The target was a tetratricopeptide repeat-containing protein from Streptomyces, or possibly one domain of it, with the sequence: MQLGRLDLAERTLRGALGQVALAEGQSFRRRGVVLANLAAIGVKRKDPEQVVAYGRQALHLAQESSSGYVVRRLQALRADFGGLAHDVRVAELDAEIDALSATHREG

The starting design was an 88-residue minibinder with the sequence: SPFDEPETPEEALTTLEIFVDPKNKEATLKLFEIQLEFLKKKPDIEILKDMINMIKEFIKNEVKDKELKKELKKILKEVKKFYKKVSN

Folding the sequences together gives this model.
Amino acid sequence: MQLGRLDLAERTLRGALGQVALAEGQSFRRRGVVLANLAAIGVKRKDPEQVVAYGRQALHLAQESSSGYVVRRLQALRADFGGLAHDVRVAELDAEIDALSATHREG
Amino acid sequence: SPFDEPETPEEALTTLEIFVDPKNKEATLKLFEIQLEFLKKKPDIEILKDMINMIKEFIKNEVKDKELKKELKKILKEVKKFYKKVSN
Repeated sequence: MQLGRLDLAERTLRGALGQVALAEGQSFRRRGVVLANLAAIGVKRKDPEQVVAYGRQALHLAQESSSGYVVRRLQALRADFGGLAHDVRVAELDAEIDALSATHREG
Repeated sequence: SPFDEPETPEEALTTLEIFVDPKNKEATLKLFEIQLEFLKKKPDIEILKDMINMIKEFIKNEVKDKELKKELKKILKEVKKFYKKVSN
């Protein structure tokens, strides 16, 4: 019966995101995971706006850092989209993640 | 609670990635203790490899406290040794 504490999880993740090292982009792995998990809370809430807002930040981070790890964490997020992928903005995010993954495979 | 035992190896690593705090030495070390004990029972080669990289990055970029850094280096050595054991 224990419901997820999504509000607490979100506050904790936002706090982690505000840490100086993460905010300055020095820990790309942790920052990417925090952003991906904030997007994952949006998935659990069926909130496409939250998914896109944090998902795009994680995508941008993956592009800037050339991080295969962050790309892999974004790919894991896509598995849970389900019906949210019918939202135009989520579908665009999904396609962008796929495109970035293809670029990393060839490069 | 991040101090509860995880259900999967992926959850163990994700818990560390989200909840470690370089300003809270005792809580951070407790999290590593719990998650590493889980991974010793349910090892996952890729997760252990990712955990090694996470610890290295965390020490390098975020940890300023000398005692925490010393303890994390001990943990890193332990994880590397276990990774080599299960990779064979």

The site comprised a target loop running from Ala23 to Ser27 and the helical surface beside it. There the target presented basic side chains (Arg29, Arg30, Arg72 and Arg73), nonpolar or aromatic ones (including Leu13, Val33 and Tyr69) and polar ones such as Thr12 and Asn37. The binder met this surface mainly through its first and third helices.

All structures and binding outcomes described here were computed, and none was measured experimentally. Each mutant was built on, and compared with, the best design available at that point, termed the template. Mutations were always made in the binder.

## Mutant 1: Glu62Gln

In the starting design, Glu62 on the binder's third helix lay against target Ser27 and Arg30, forming a hydrogen bond with the serine and a salt bridge with the arginine. With Glu62Gln installed, the design was predicted to be a far inferior binder. It could not be placed reliably on the target, so no new contacts could be assigned. Because glutamine has much the same shape as glutamate but no charge, loss of the salt bridge was the likely cause.

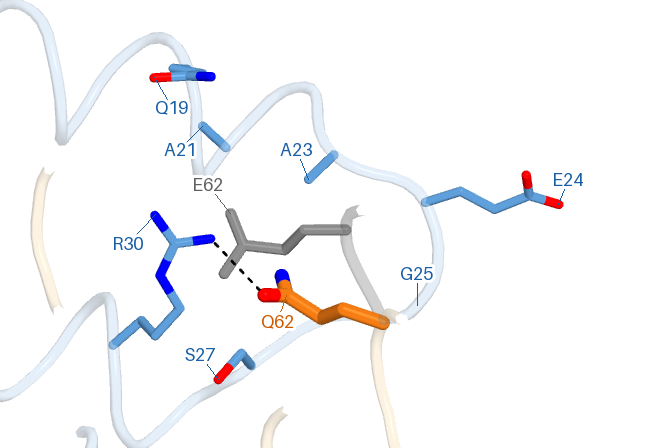
Glu62Gln near target Ala23, Ser27 and Arg30, with the old side chain in gray, the new one in orange and target residues in blue. Here and below, any dashes link polar atoms that lie close in one sampled model; the description keeps to bonds found in a majority of the models.

## Mutant 2: Glu62His

Glu62His put an imidazole ring in place of the same carboxylate, the partner of target Ser27 and Arg30. The computed verdict was that binding became much worse, and the starting design remained the template. Again, no dependable arrangement of the complex emerged. Histidine can form hydrogen bonds, but presumably could not stand in for a negative charge beside the arginine.

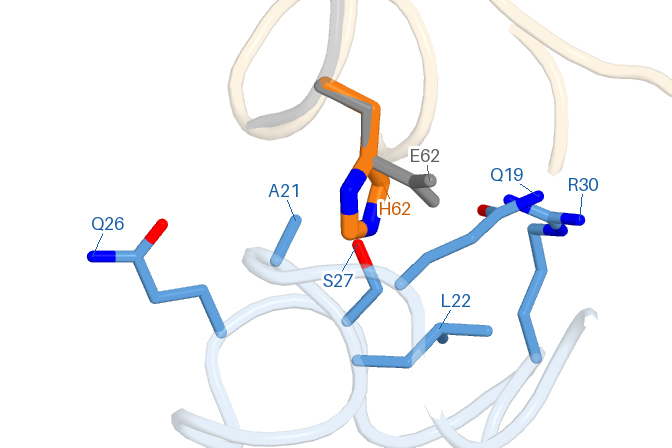
Glu62His, superimposed on the template's pose, with target Gln26, Ser27 and Arg30.

## Mutant 3: Thr14His and Asn53Phe

Thr14His altered a first-helix residue that hydrogen-bonded to target Arg73, while Asn53Phe altered a third-helix residue resting against target Arg29. Together they sent predicted binding sharply down relative to the template. The position of the binder was too uncertain for its contacts to be read. Either ring might have been hard to accommodate beside an arginine, but the effects of the mutations could not be separated.

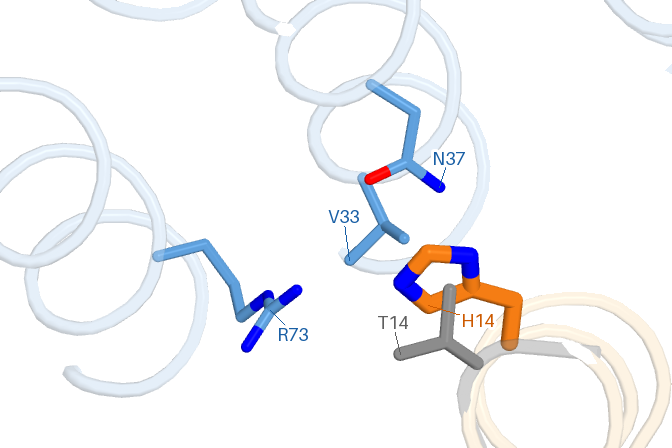
Thr14His with target Val33, Asn37 and Arg73.

## Mutant 4: Thr14Asp and Asp21Asn

Thr14Asp replaced the threonine bonded to target Arg73, and Asp21Asn changed a loop residue that only grazed target Gln19. The modelled grip on the target tightened, and this double mutant became the template.

Binder Asp14 lay against target Arg73 in a salt bridge and hydrogen-bonded to target Tyr69, whereas Asn21 remained peripheral. Nearby, binder Leu13 gained contact with Tyr69, and binder Glu17 left Tyr69 and Arg73 for a salt bridge with target Arg29. The new charge pair at position 14 was the more plausible source of the gain, although neither mutation was tested alone.

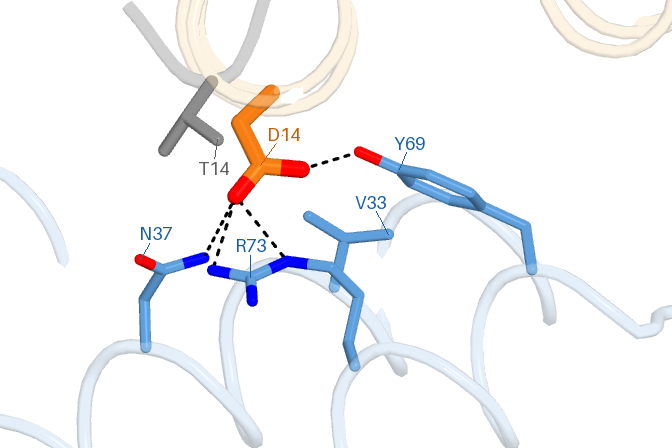
Thr14Asp with target Val33, Asn37, Tyr69 and Arg73.

## Mutant 5: Glu17Tyr

Glu17, on the binder's first helix, now touched target Arg29 and Val33, with a salt bridge to the former and a backbone hydrogen bond to target Arg30. The modelling suggested that Glu17Tyr enhanced recognition of the target, and the mutation was carried forward.

The tyrosine kept the backbone bond and nestled against target Arg29, Arg30, Val33 and Tyr69. Binder Ile18 gained a backbone hydrogen bond to Arg30, and binder Glu10 took over from Asp50 as the salt-bridge partner of target Arg72. A broad ring covering the arginine stems and neighbouring nonpolar surface appeared to be worth more than the charge pair it displaced.

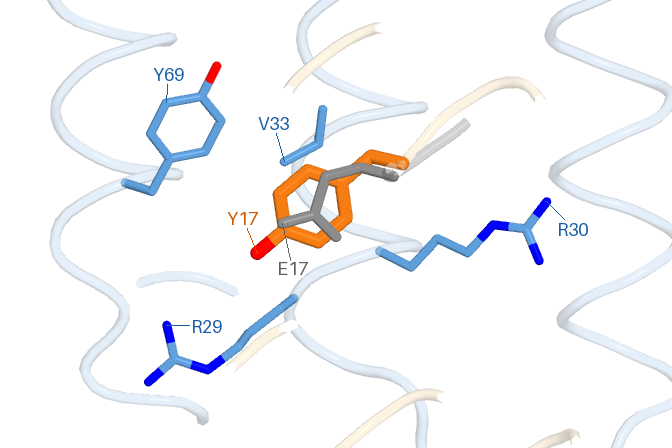
Glu17Tyr with target Arg29, Arg30, Val33 and Tyr69.

## Mutant 6: Glu62Gln

Glu62Gln was next made in the Tyr17 template, where the glutamate touched target Ala23, hydrogen-bonded to Ser27 and paired with Arg30. Against this template, predicted binding was far weaker. The glutamine made a hydrogen bond to Arg30 but lost the salt bridge and the contacts with the target loop, and binder Val20 no longer rested on Arg30. New salt bridges from binder Asp50 and Glu57 did not compensate, suggesting that the charge was needed at this particular spot.

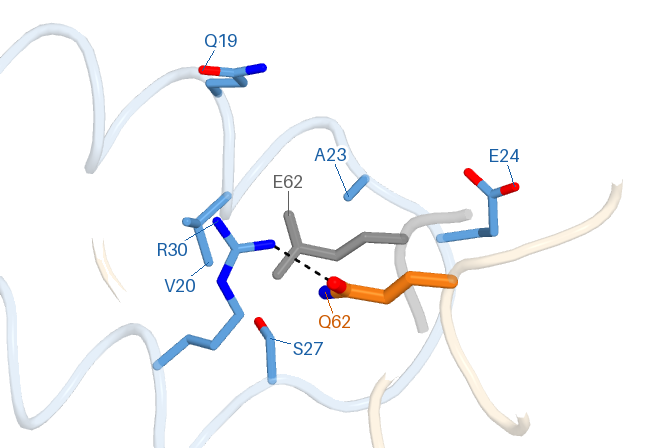
Glu62Gln with target Ala23, Glu24, Ser27 and Arg30.

## Mutant 7: Asn61Asp

Asn61, on the binder's third helix, lay against target Gly25 and Gln26, sharing a main-chain hydrogen bond with Gly25 and also bonding to the backbone of Gln26. With Asn61Asp in place, the design was predicted to be a superior binder, and it became the template.

The aspartate preserved the Gly25 interactions but shifted from Gln26 to target Ser27, hydrogen-bonding to its backbone, while binder Glu62 ceased to pack against that serine. A carboxylate is a good acceptor for backbone NH groups and may also have suited the generally basic site.

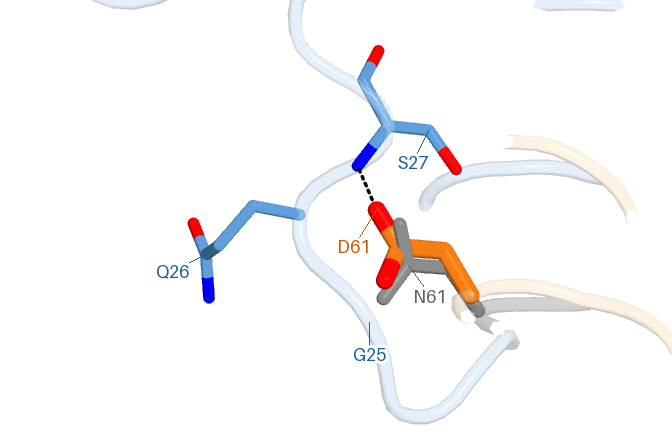
Asn61Asp with target Gly25, Gln26 and Ser27.

## Mutant 8: Leu13Met

Leu13 on the binder's first helix leaned on target Tyr69. For Leu13Met, the prediction was worse binding, and the template was kept. Methionine still touched Tyr69, and binder Phe3 even gained contacts with target Ala9, Thr12 and Leu13. The contacts therefore did not explain the decline, although a more flexible side chain may cost more to hold in place.

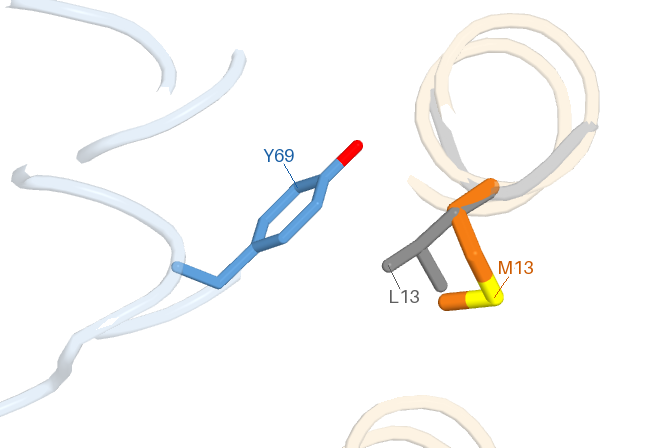
Binder mutation Leu13Met with target Tyr69.

## Mutant 9: Ile47Glu

Ile47Glu introduced a charge at a third-helix position that had made nonpolar contact with target Tyr69. Computed binding fell far below that of the template. The glutamate abandoned Tyr69 and formed a salt bridge with target Arg72, which in turn parted from binder Glu10. The mutant thus seemed to sacrifice hydrophobic packing merely to give the arginine a different partner, and new contacts from binder Phe3 and Asp4 did not make up the difference.

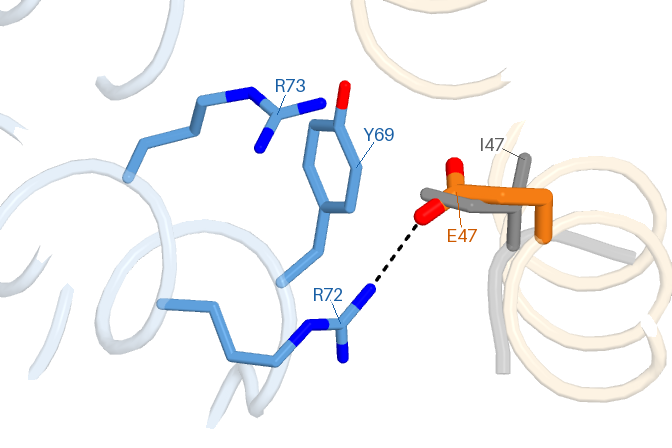
Ile47Glu with target Tyr69, Arg72 and Arg73.

## Mutant 10: Leu13Asn and Asp50Trp

Leu13Asn and Asp50Trp changed residues that met target Tyr69 from the binder's first and third helices, respectively. The predicted hold on the target loosened greatly. Both new residues still touched Tyr69, with the asparagine adding a hydrogen bond to it and the tryptophan reaching target Arg72. However, binder Ile47 lost Tyr69, Asp61 lost its main-chain bond to target Gly25, and Glu62 lost target Ala23. Repacking around the tyrosine may have disturbed the wider interface, though neither mutation could be blamed individually.

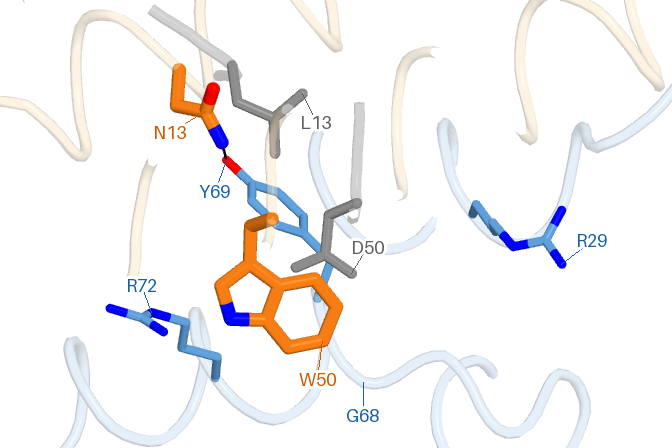
Asp50Trp and Leu13Asn with target Arg29, Gly68, Tyr69 and Arg72.

## Mutant 11: Asp61Ser

Asp61Ser shortened and neutralised the binder residue that engaged target Gly25 and the backbone of Ser27. The calculations indicated that this hindered recognition of the target. Serine stayed in contact with the loop and retained the Gly25 bond, but hydrogen-bonded to the backbone of target Gln26, as asparagine had. That both neutral residues trailed aspartate pointed to a benefit from the charge, the Ser27 bond or both.

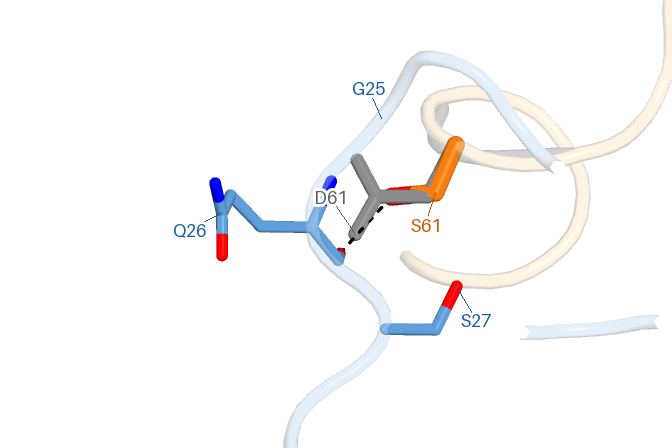
Asp61Ser with target Gly25, Gln26 and Ser27.

## Mutant 12: Ile18Val

Ile18, on the binder's first helix, sat against target Leu13 and made a backbone hydrogen bond to target Arg30. Compared with the template, Ile18Val was expected to bind more weakly. Valine retained both interactions, although binder Glu10 lost its hold on target Arg72. The local contacts offered no clear explanation, but the smaller side chain may have filled the nonpolar patch less completely.

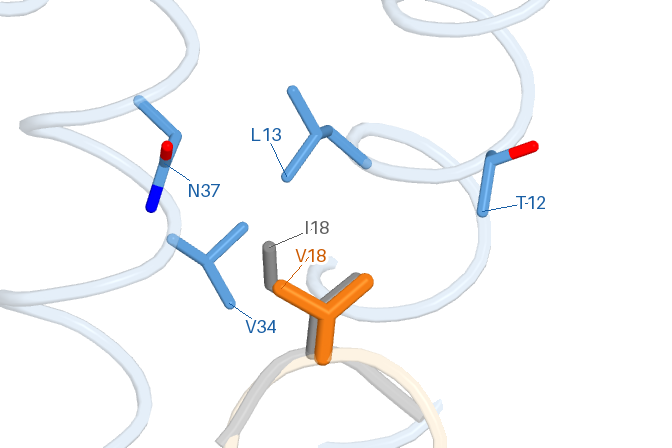
Ile18Val with target Thr12, Leu13, Val34 and Asn37.

## Mutant 13: Tyr17Leu and Asp61Tyr

Tyr17Leu removed the ring lying among target Arg29, Arg30, Val33 and Tyr69, and Asp61Tyr replaced the residue bonded to target Gly25 and Ser27. With this pair on the binder, modelled binding dropped steeply.

The leucine reached the same partners as its predecessor, whereas the new tyrosine merely rested on target Gln26, without the hydrogen bonds to the loop. The salt bridge from binder Glu10 to target Arg72 also disappeared. Poorer recognition of the loop was a plausible cause, but a contribution from the smaller residue at position 17 could not be excluded.

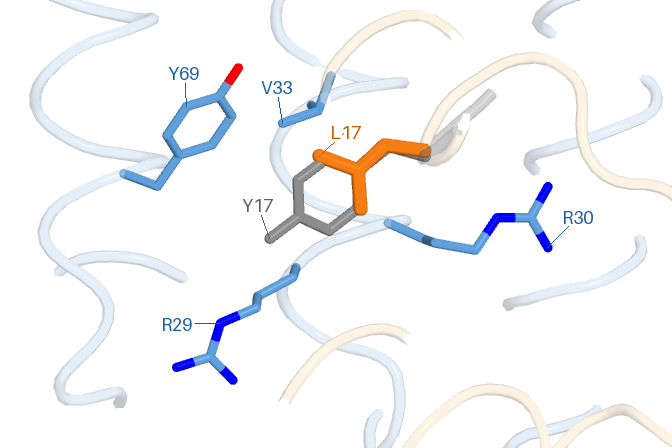
Tyr17Leu with target Arg29, Arg30, Val33 and Tyr69.

## Mutant 14: Glu62Gly

Glu62Gly deleted the side chain that engaged target Ala23, Ser27 and Arg30. In the prediction, the binder's grip slackened severely. Glycine made no persistent contact with the target, and binder Ile18 lost its backbone bond to Arg30. Glycine may also have destabilised the helix, but the missing carboxylate was the simplest explanation common to every replacement at this position.

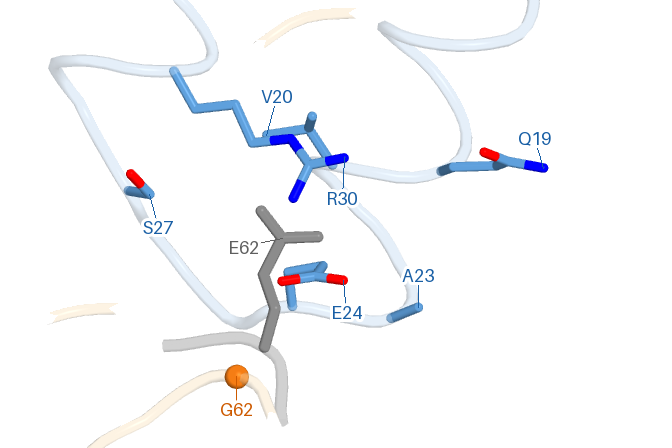
Glu62Gly with target Ala23, Glu24, Ser27 and Arg30.

## Mutant 15: Ile18Trp and Glu57Ile

Ile18Trp enlarged the side chain facing target Leu13. It was combined with Glu57Ile, at a third-helix residue that lay against target Ser27 and Arg29 and hydrogen-bonded to the backbone of Phe28, Arg29 and Arg30. The modelling suggested that the pair greatly impaired recognition, and it yielded no trustworthy complex. Crowding by tryptophan and the inability of an isoleucine side chain to accept hydrogen bonds were both possible reasons.

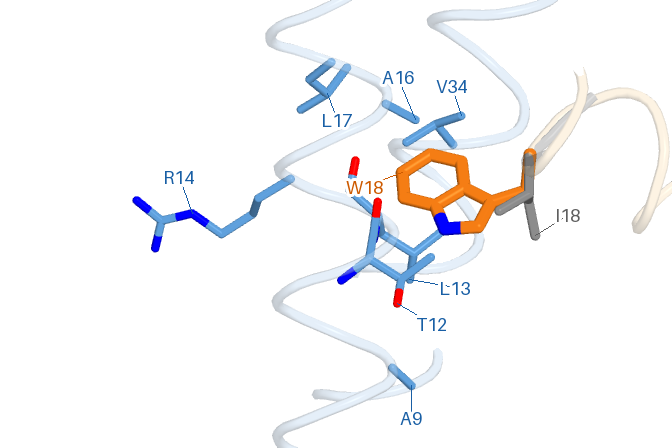
Ile18Trp, superimposed on the template's pose, with target Thr12, Leu13, Ala16 and Val34.

## Mutant 16: Asp14Leu

Binder Asp14 formed a salt bridge with target Arg73 and hydrogen bonds with target Asn37 and Tyr69. Relative to the template, Asp14Leu was computed to bind much more weakly. Leucine touched only Asn37, while binder Glu10 and Ile47 lost their contacts with target Arg72 and Tyr69, respectively. Since leucine resembles aspartate in shape, this single mutation suggested that the polar interactions were what mattered at position 14.

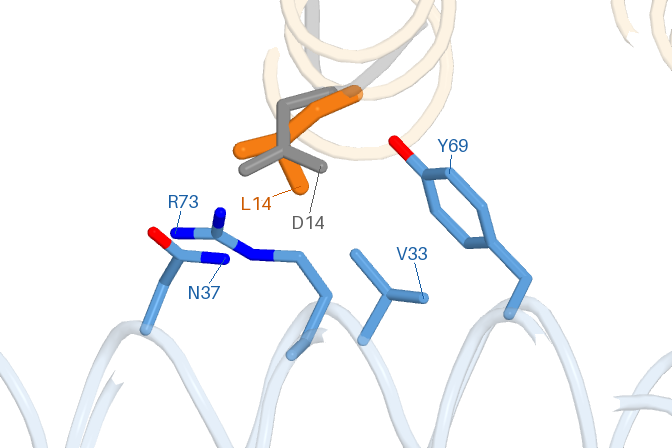
Asp14Leu with target Val33, Asn37, Tyr69 and Arg73.

## Mutant 17: Glu10Tyr

Glu10, on the binder's first helix, paired with target Arg72 and made a backbone hydrogen bond to target Tyr69. The computed call on Glu10Tyr was worse binding. Tyrosine kept the backbone bond and settled against Tyr69 and target Arg73, leaving Arg72 to binder Asp50. In contrast to position 17, aromatic packing here apparently did not repay the loss of a salt bridge.

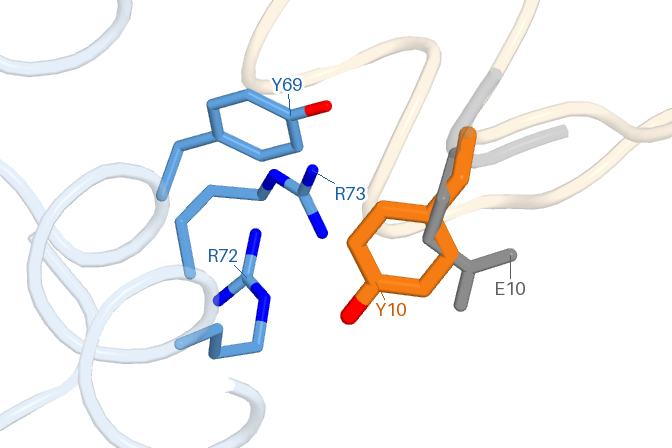
Glu10Tyr with target Tyr69, Arg72 and Arg73.

## Mutant 18: Lys64Thr

Lys64Thr changed a binder loop residue that formed a salt bridge with target Glu24. Predicted binding stayed about level with that of the template, and the mutation was not adopted. Threonine had no lasting contact with the target, and binder Val20 lost its packing against target Arg30. The lysine's salt bridge probably contributed little, as is common for charge pairs between flexible loops.

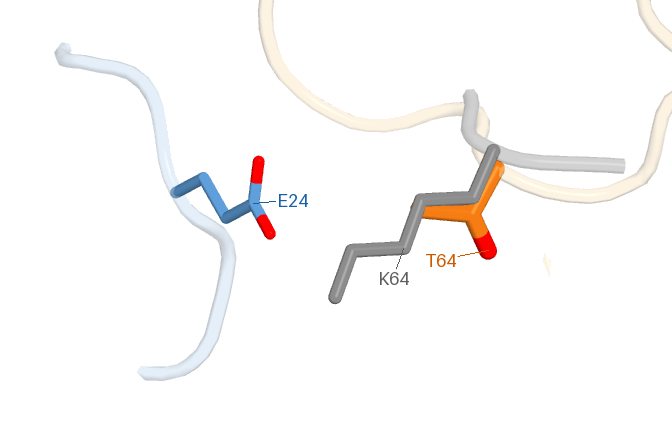
Lys64Thr with target Glu24.

## Mutant 19: Leu13Met and Lys30Glu

Leu13Met, at the binder position touching target Tyr69, was combined with Lys30Glu, at a second-helix position with no consistent target contact. The modelled grip loosened, and the template was retained. Methionine again met Tyr69 and the new glutamate stayed unengaged, while binder Glu10 lost packing against target Arg72 and Asp14 lost its bond to target Asn37. The outcome resembled that of Leu13Met alone, so no effect could be assigned to Lys30Glu.

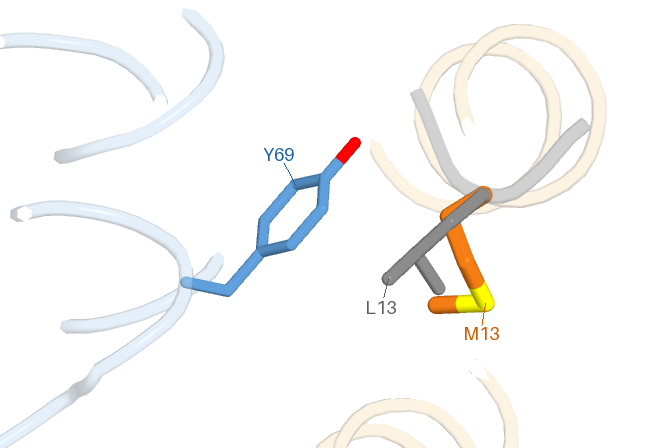
Binder mutation Leu13Met beside target Tyr69.

## The final design and the preferences of the site

The best design overall was mutant 7, which carried Thr14Asp, Glu17Tyr, Asp21Asn and Asn61Asp. It was predicted to bind far better than the starting design, and its interface was modelled with confidence.

Its sequence was: SPFDEPETPEEALDTLYIFVNPKNKEATLKLFEIQLEFLKKKPDIEILKDMINMIKEFIKDEVKDKELKKELKKILKEVKKFYKKVSN

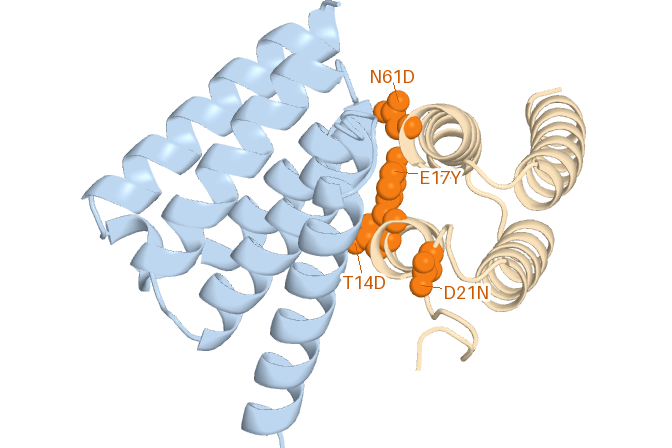
The final complex, with the target in pale blue, the binder in pale orange and the side chains that differ from the starting design as orange spheres.

The predictions favoured a binder that met this arginine-rich site with precisely placed carboxylates. The evidence was strongest for Glu62, facing target Ser27 and Arg30, and Asp14, facing target Asn37, Tyr69 and Arg73. Aspartate was also preferred at binder position 61, against the backbone of the target loop, and glutamate at position 10, beside target Arg72. Binder Glu57 likewise engaged the target backbone, though it was never mutated alone, whereas Lys64 appeared dispensable.

Between these charges, the predictions favoured close packing by binder Tyr17 across target Arg29, Arg30, Val33 and Tyr69, by binder Leu13 and Ile47 against Tyr69, and by binder Ile18 against target Leu13. They argued against removing the key carboxylates, placing an acid at position 47, or making even the conservative changes Leu13Met and Ile18Val. Bulky aromatic residues at binder positions 18, 50, 53 and 61 also warranted caution, although each was examined only alongside another mutation.